Designing a nanobody against a Rhodobacterales tail assembly chaperone

An arginine on a helix was the most distinctive residue of this site, offering both a positive charge for pairing and a long hydrocarbon stem for packing. It belonged to the target, a tail assembly chaperone from Rhodobacterales, and lay on a largely helical surface of mixed charged and hydrophobic residues.

The target sequence, possibly one domain of the protein: MTKFILADTPRYWWPVVVNMPDTDNPGQFAERTFKVLFEPRDQDAEAAERACVLAILDVEEQLKEDRMSLAAVIKDWDEIVDTDKTPVPFNAAKVDQMLRQPWARVAVWTAYHESMAGGAHLGN

The starting nanobody: EVQLVESGGGQVETGGSLRLSCQASGSGFSIFEMAWFRQRPGKEREFVATIFTVTGSATYGSSVKGRFTISRDNAKSTVYLQMNSLKPEDTAVYYCYADSNFGVSWGQGTQVTVSS

In silico complex, binder last:
């Protein structure tokens, strides 16, 4: 299929790359990867959402709303395991647990914006 | 771990322009978003503009849209706020904000005063 499909609410899998402290090598970072199924907001809704979250004065409340804002565009995930290497099931509680880690939250936000800007890198 | 230093504040007449700069420094950080906030006299701190470092996508507060422009230089880890058509209501302390893998960081602020 080579045709562009115009969808009201597109969904697509996208890789997330997390750089986090390496517990096996003190003082070093390790790259970890997983995949997320995104359903993005349109650009007007995205801008309105971001302005609303950033208007929150209390830092803890702002971060909570930031996590909820990001969680709303995450519809599934893959390649996330627990310490026993068992796949972690996708659900709201596990998403919030993941997003409470700053390195994960930043990585998912970065992946989300990269996925929506797919053509932003074309000229480079 | 991320330190933010604002510059470019000052006094200007109504209708004038100013350009604010904010440089991030530190080691081992990845910044995904930088923003400007302001605190007007007697008011709560409010959102002014934000920019995502990867895409350059920007969002503006309604009171500054069309007059202010946020931009970035990723090589210098710096964000700019070009403020045009300034009004006395824009008088405030302007704060730089960054969100990174270390969490949220704030600058100390720079004063902008717009005289009648």
């Amino acid at each position: 299929m080579t045709k562009f499909i115009l969808a009201d609410t597109p969904r697509y899998w996208w890789p997330v790359v997390v750089n986090m402290p390496d517990t096996d090598n003190p003082g070093q970072f390790a790259e970890r990867t997983f995949k997320v199924l995104f359903e993005p907001r349109d650009q007007d809704a995205e801008a309105a959402e971001r302005a609303c979250v950033l208007a929150i004065l209390d830092v803890e409340e702002q971060l909570k709303e930031d996590r909820m804002s990001l969680a709303a565009v995450i519809k599934d995930w893959d390649e996330i395991v627990d310490t026993d290497k068992t796949p972690v099931p996708f659900n709201a509680a596990k998403v919030d647990q993941m997003l409470r880690q700053p390195w994960a939250r930043v990585a998912v936000w970065t992946a989300y914006h990269e996925s929506m800007a797919g053509g932003a890198h074309l000229g480079n | 771990e991320v330190q933010l230093v604002e510059s470019g504040g000052g006094q200007v007449e109504t209708g004038g322009s100013l350009r604010l700069s904010c440089q991030a420094s530190g080691s081992g950080f990845s910044i995904f978003e930088m923003a400007w906030f302001r605190q007007r006299p007697g008011k709560e701190r409010e959102f002014v503009a934000t920019i995502f470092t990867v895409t350059g996508s920007a969002t503006y507060g309604s009171s500054v849209k069309g007059r202010f422009t946020i931009s970035r230089d990723n090589a210098k880890s710096t964000v700019y706020l070009q403020m045009n058509s300034l009004k006395p209501e824009d008088t405030a302390v302007y704060y730089c904000y960054a969100d990174s893998n270390f969490g949220v960081s704030w600058g100390q602020g720079t004063q902008v005063t717009v005289s009648s």

All structures, and the direction of every change in binding, were predicted by computation and never confirmed by experiment. Residues were numbered sequentially along each chain, not by an antibody scheme.

In the starting model, the binder's Glu33 in CDR1 formed a salt bridge with that arginine, target Arg50, while several binder side chains gathered around target Leu54. Each trial made replacements in the parent sequence, meaning the best binder so far.

In trial 1, Phe52Gln in CDR2 was predicted to impair binding. The phenylalanine had rested against target Arg50 and His113, whereas the glutamine variant could not be placed reliably. A polar amide was probably a poor substitute for that hydrophobic surface.

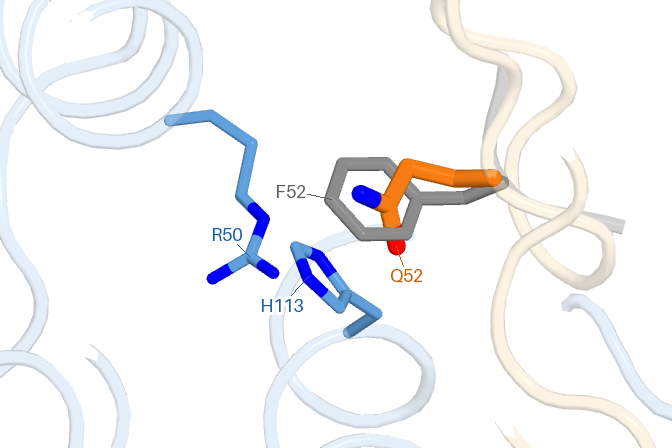
Phe52Gln is shown with the old side chain gray, the new one orange, and target Arg50 and His113 blue. The close-ups each come from a single predicted structure, whose polar contacts are dashed; a bond that most other predictions lack is treated as absent in the text.

Trial 2, Tyr97Asp in CDR3, was predicted to be tolerated but offered no advantage, so it was not kept. Tyrosine had touched target Leu54, and aspartate made no lasting contact, suggesting that this piece of packing was dispensable.

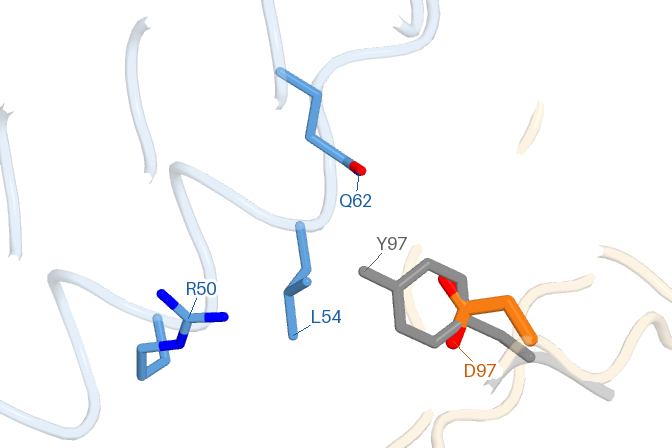
Tyr97Asp is shown with target Arg50, Leu54 and Gln62.

The calculation disfavored trial 3, Thr50Tyr in the binder's CDR2. Both side chains lay against target Leu54, so the contacts did not explain the result, although a large ring may have been awkward to accommodate.

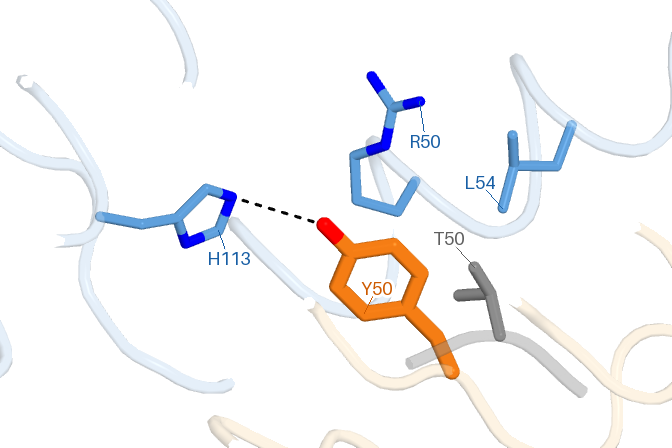
Binder Thr50Tyr is shown with target Arg50, Leu54 and His113.

Trial 4, Gly28Thr + Thr50Ile + Val104Thr, was predicted to be damaging. In the parent sequence, Gly28 in CDR1 had grazed target Phe29, Thr50 had met target Leu54, and Val104 in CDR3 had brushed target Leu63. The variant had no dependable modelled position, and no single replacement could be blamed.

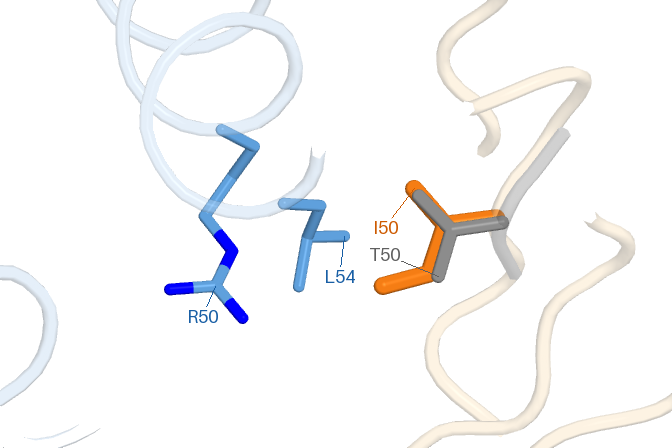
Binder Thr50Ile is shown with target Arg50 and Leu54.

With Phe52Glu in trial 5, the nanobody was predicted to bind much more weakly. The ring that had covered target Arg50 and His113 was gone, and no convincing complex emerged. Although glutamate can pair with arginine, this position appeared to need nonpolar packing more than an opposite charge.

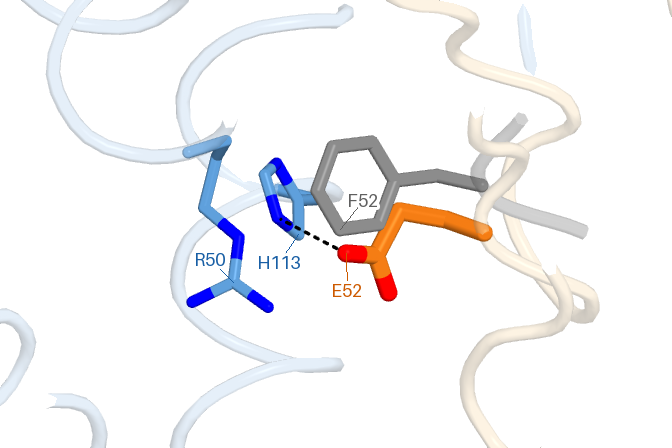
Phe52Glu is shown with target Arg50 and His113.

Trial 6, Asp99Leu in CDR3, was predicted to leave binding about unchanged and was not retained. Aspartate had formed a salt bridge with target Arg105 while sitting near the like charge of target Asp66. Leucine only skimmed target Arg50 and Leu63. The binder shifted, adding contacts with target Val59, Gln62 and Thr110, while its Phe52 left target Arg50 and its Val54 left target Glu114. Removing an attraction and a repulsion together may have roughly balanced out.

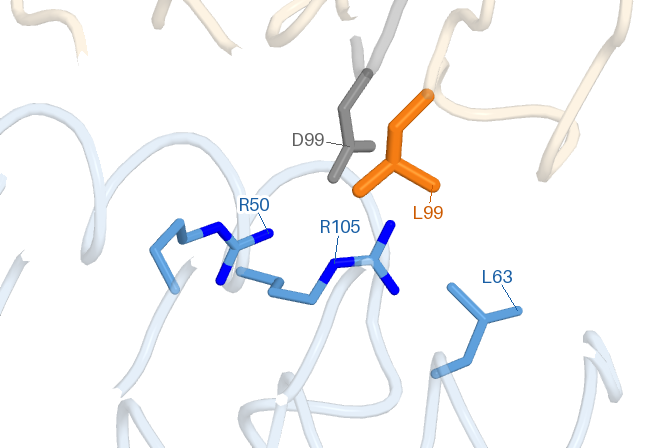
Asp99Leu is shown with target Arg50, Leu63 and Arg105.

In trial 7, Glu33Ile was predicted to be severely damaging. Isoleucine could not continue the salt bridge to target Arg50, and the binder's placement became uncertain. This charge pair was probably an anchor of the interface.

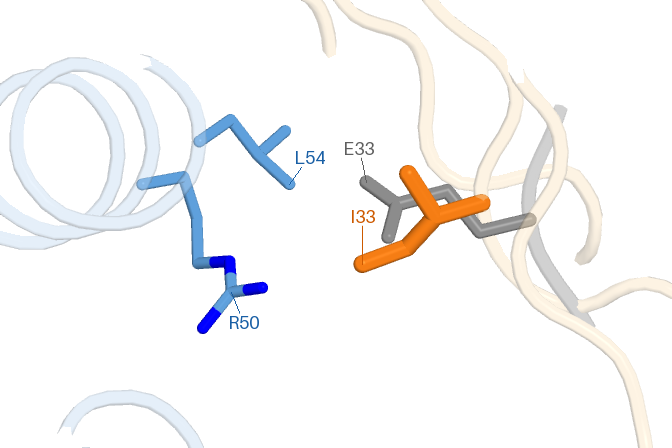
Glu33Ile is shown with target Arg50 and Leu54.

Trial 8, Phe32Trp in CDR1, was predicted to improve binding greatly and entered the parent sequence. Phenylalanine had contacted target Val106 and Trp109. Tryptophan kept both and also reached target Arg50 and His113, while binder Asn101 gained a backbone-to-backbone hydrogen bond with target Trp103. The larger indole ring apparently filled the space between these helical residues more completely.

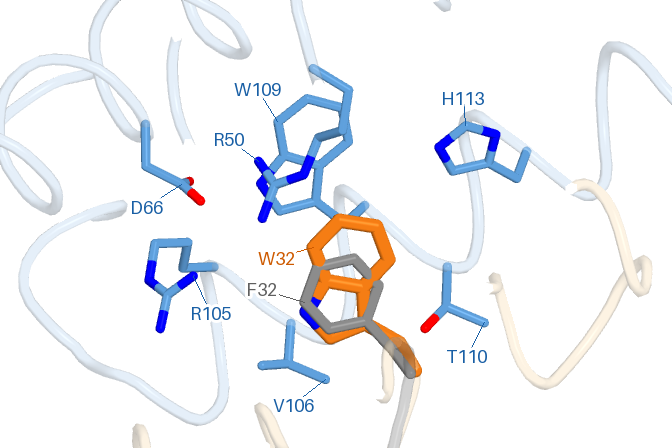
Phe32Trp is shown with target residues including Arg50, Val106, Trp109 and His113.

Thr50Asn, in trial 9, was predicted to be advantageous and was carried forward with Trp32. Asparagine touched target Leu54, as threonine had. Binder Glu33 now also met that leucine, while binder Phe47 and Thr59 lost contact with target Ala51. The benefit may have come from subtle repacking, but the contacts gave no clear cause.

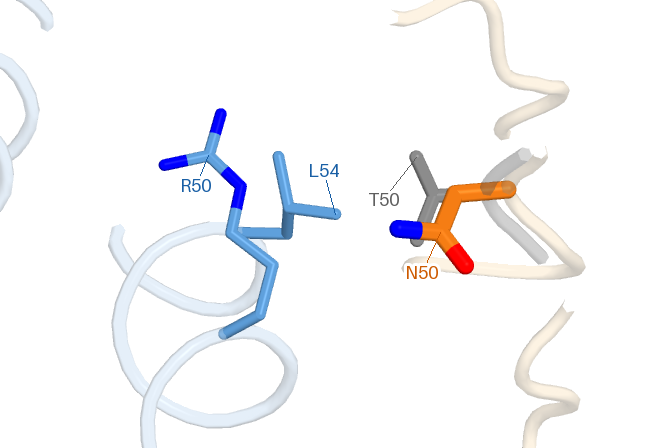
Binder Thr50Asn is shown with target Arg50 and Leu54.

Trial 10, Asn101Gln in CDR3, was strongly disfavored by the calculation. Asparagine had hydrogen bonded to the backbone of target Asn19, and its own backbone had bonded to that of target Trp103. Glutamine still leaned on Trp103 but made neither bond. Binder Gly28 also lost its hydrogen bond to target Asn19, and binder Val54 traded target His113 for Thr110. One extra methylene group seemed enough to upset a network that depended on precise distances.

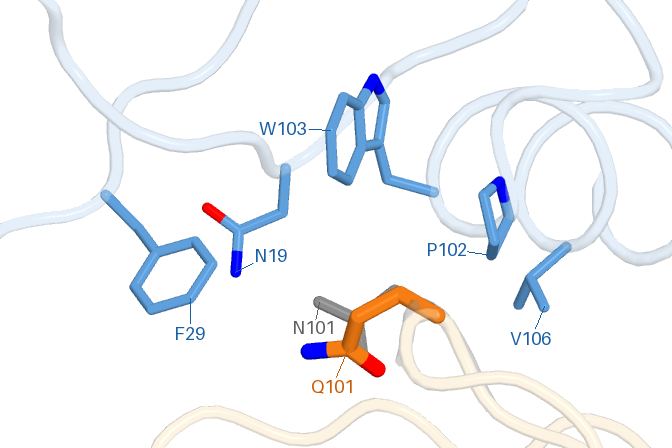
Asn101Gln is shown with target Asn19, Phe29, Pro102, Trp103 and Val106.

In trial 11, Phe52Thr was predicted to impair binding severely. Without the ring against target Arg50 and His113, there was again no trustworthy arrangement of the complex. Threonine was probably too short and too polar to take over the packing.

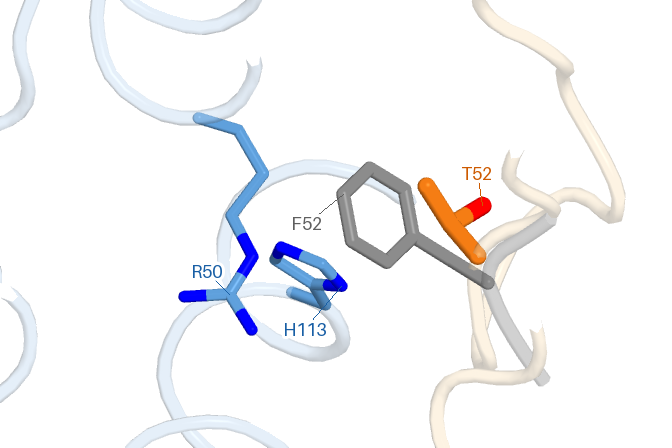
Phe52Thr, laid onto the parent's pose, is shown with target Arg50 and His113.

The variant in trial 12, Gly28His + Trp32Val + Gly103Met, was predicted to bind far more weakly. His28 lacked the glycine's backbone hydrogen bond to target Asn19, and Val32 retained only target Val106 among the tryptophan's partners. In CDR3, Gly103 had lightly touched target Pro102 and Arg105, but methionine found no stable partner. The binder moved, rearranging its framework contacts and drawing its Val54 away from target His113 and Glu114. Loss of the indole was a plausible contributor, though it was not tested alone.

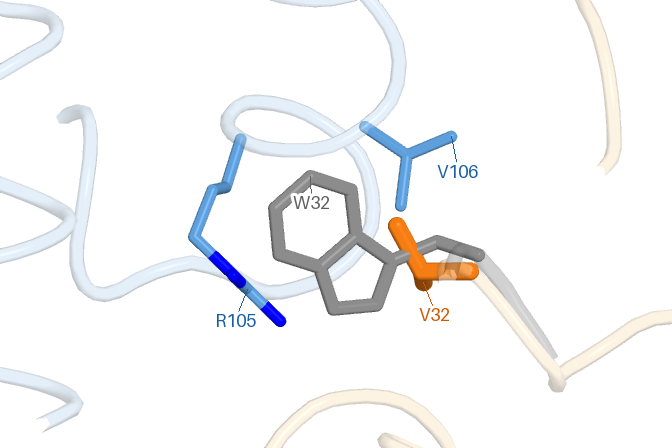
Trp32Val is shown with target Arg105 and Val106, with the old binder laid onto the new pose.

Trial 13, Ser30Arg + Phe52Leu + Thr59Ile, was favored by the calculation, and all three replacements joined the parent sequence. In CDR1, Ser30 had hydrogen bonded to target Asn19, whereas arginine lay against it and formed a salt bridge with target Glu31. Leu52 kept contact with target His113 but not Arg50. Also in CDR2, Ile59 settled against target Ala47 and Arg50, where threonine had scarcely reached Ala47. Binder Val54 gained target Thr110, and binder Thr55 lost target His113. Isoleucine may have supplied the arginine packing that leucine gave up, but the credit belonged to the combination.

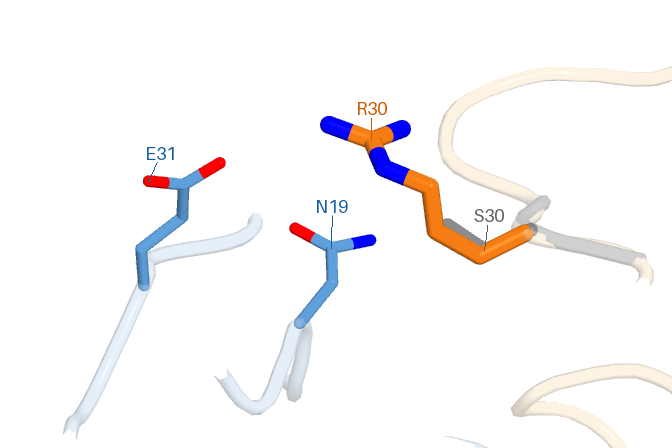
Ser30Arg is shown with target Asn19 and Glu31.

Ile59Asp, in trial 14, was predicted to be highly damaging. Isoleucine had packed with target Ala47 and Arg50, and the aspartate variant could not be positioned with confidence. As at binder position 52, an acid apparently could not replace hydrophobic contact beside the arginine.

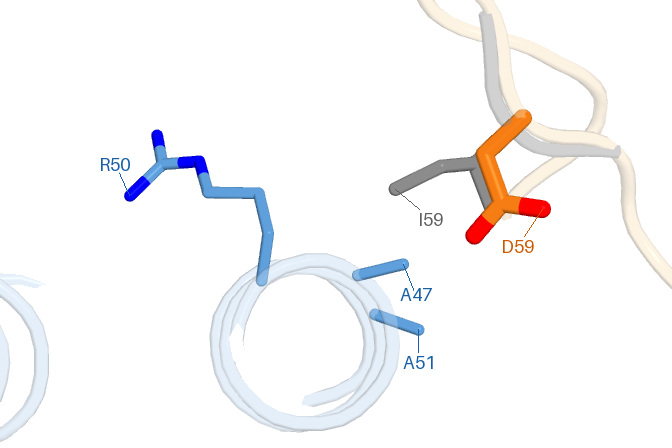
Ile59Asp, laid onto the parent's pose, is shown with target Ala47, Arg50 and Ala51.

In trial 15, Gly103Asp was predicted to impair binding. Glycine had only brushed target Pro102 and Arg105, whereas aspartate pressed against the proline and formed a salt bridge with the arginine. These added contacts did not explain the loss. The cost of stripping water from a charge, or of losing glycine's backbone freedom, may have outweighed them.

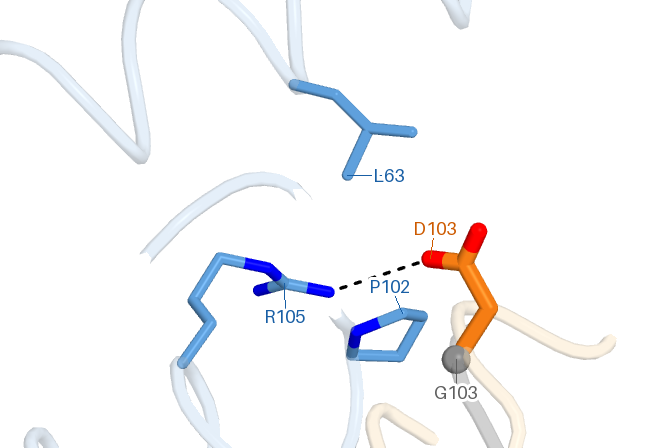
Gly103Asp is shown with target Leu63, Pro102 and Arg105.

Trial 16, Asp99Trp, was heavily disfavored by the calculation. Tryptophan exchanged the salt bridge with target Arg105 for packing against target Leu63 and Asp66. The binder shifted, its Gly28 and Arg30 losing contacts with target Asn19 and its Val54 leaving target His113. Since leucine had been tolerated here in an earlier parent sequence, bulk was a likelier cause than the lost charge alone.

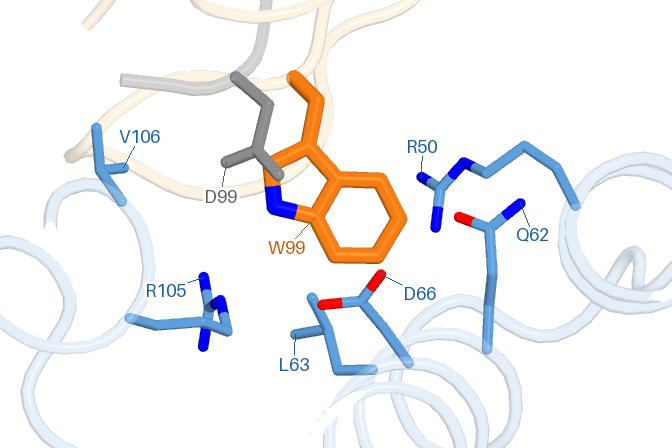
Asp99Trp is shown with target residues including Leu63, Asp66 and Arg105.

The best design came from trial 13 and carried Ser30Arg + Phe32Trp + Thr50Asn + Phe52Leu + Thr59Ile. It was predicted to bind far more tightly than the starting nanobody, with a confidently modelled interface.

Its sequence: EVQLVESGGGQVETGGSLRLSCQASGSGFRIWEMAWFRQRPGKEREFVANILTVTGSAIYGSSVKGRFTISRDNAKSTVYLQMNSLKPEDTAVYYCYADSNFGVSWGQGTQVTVSS

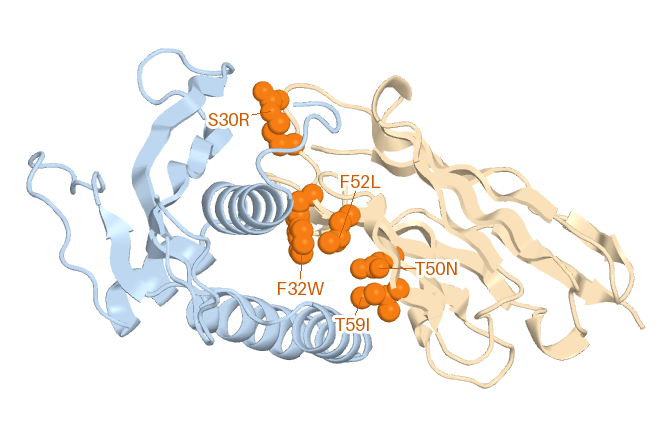
The whole complex is shown with the target pale blue, the binder pale orange, and side chains that differ from the start as orange spheres.

Overall, the predictions favored a binder that surrounded target Arg50, with Glu33 supplying the opposite charge and a large aromatic, Trp32, reaching across to target Val106, Trp109 and His113. They favored hydrophobic side chains at binder positions 52 and 59, asparagine at binder position 50 against target Leu54, and Asn101 for hydrogen bonds to the target backbone. Binder Arg30, paired with target Glu31, was favored as part of a combination. The calculations argued against removing the charge at binder position 33, placing polar residues at 52 or aspartate at 59 or 103, lengthening Asn101, and putting bulky aromatics at 50 or 99.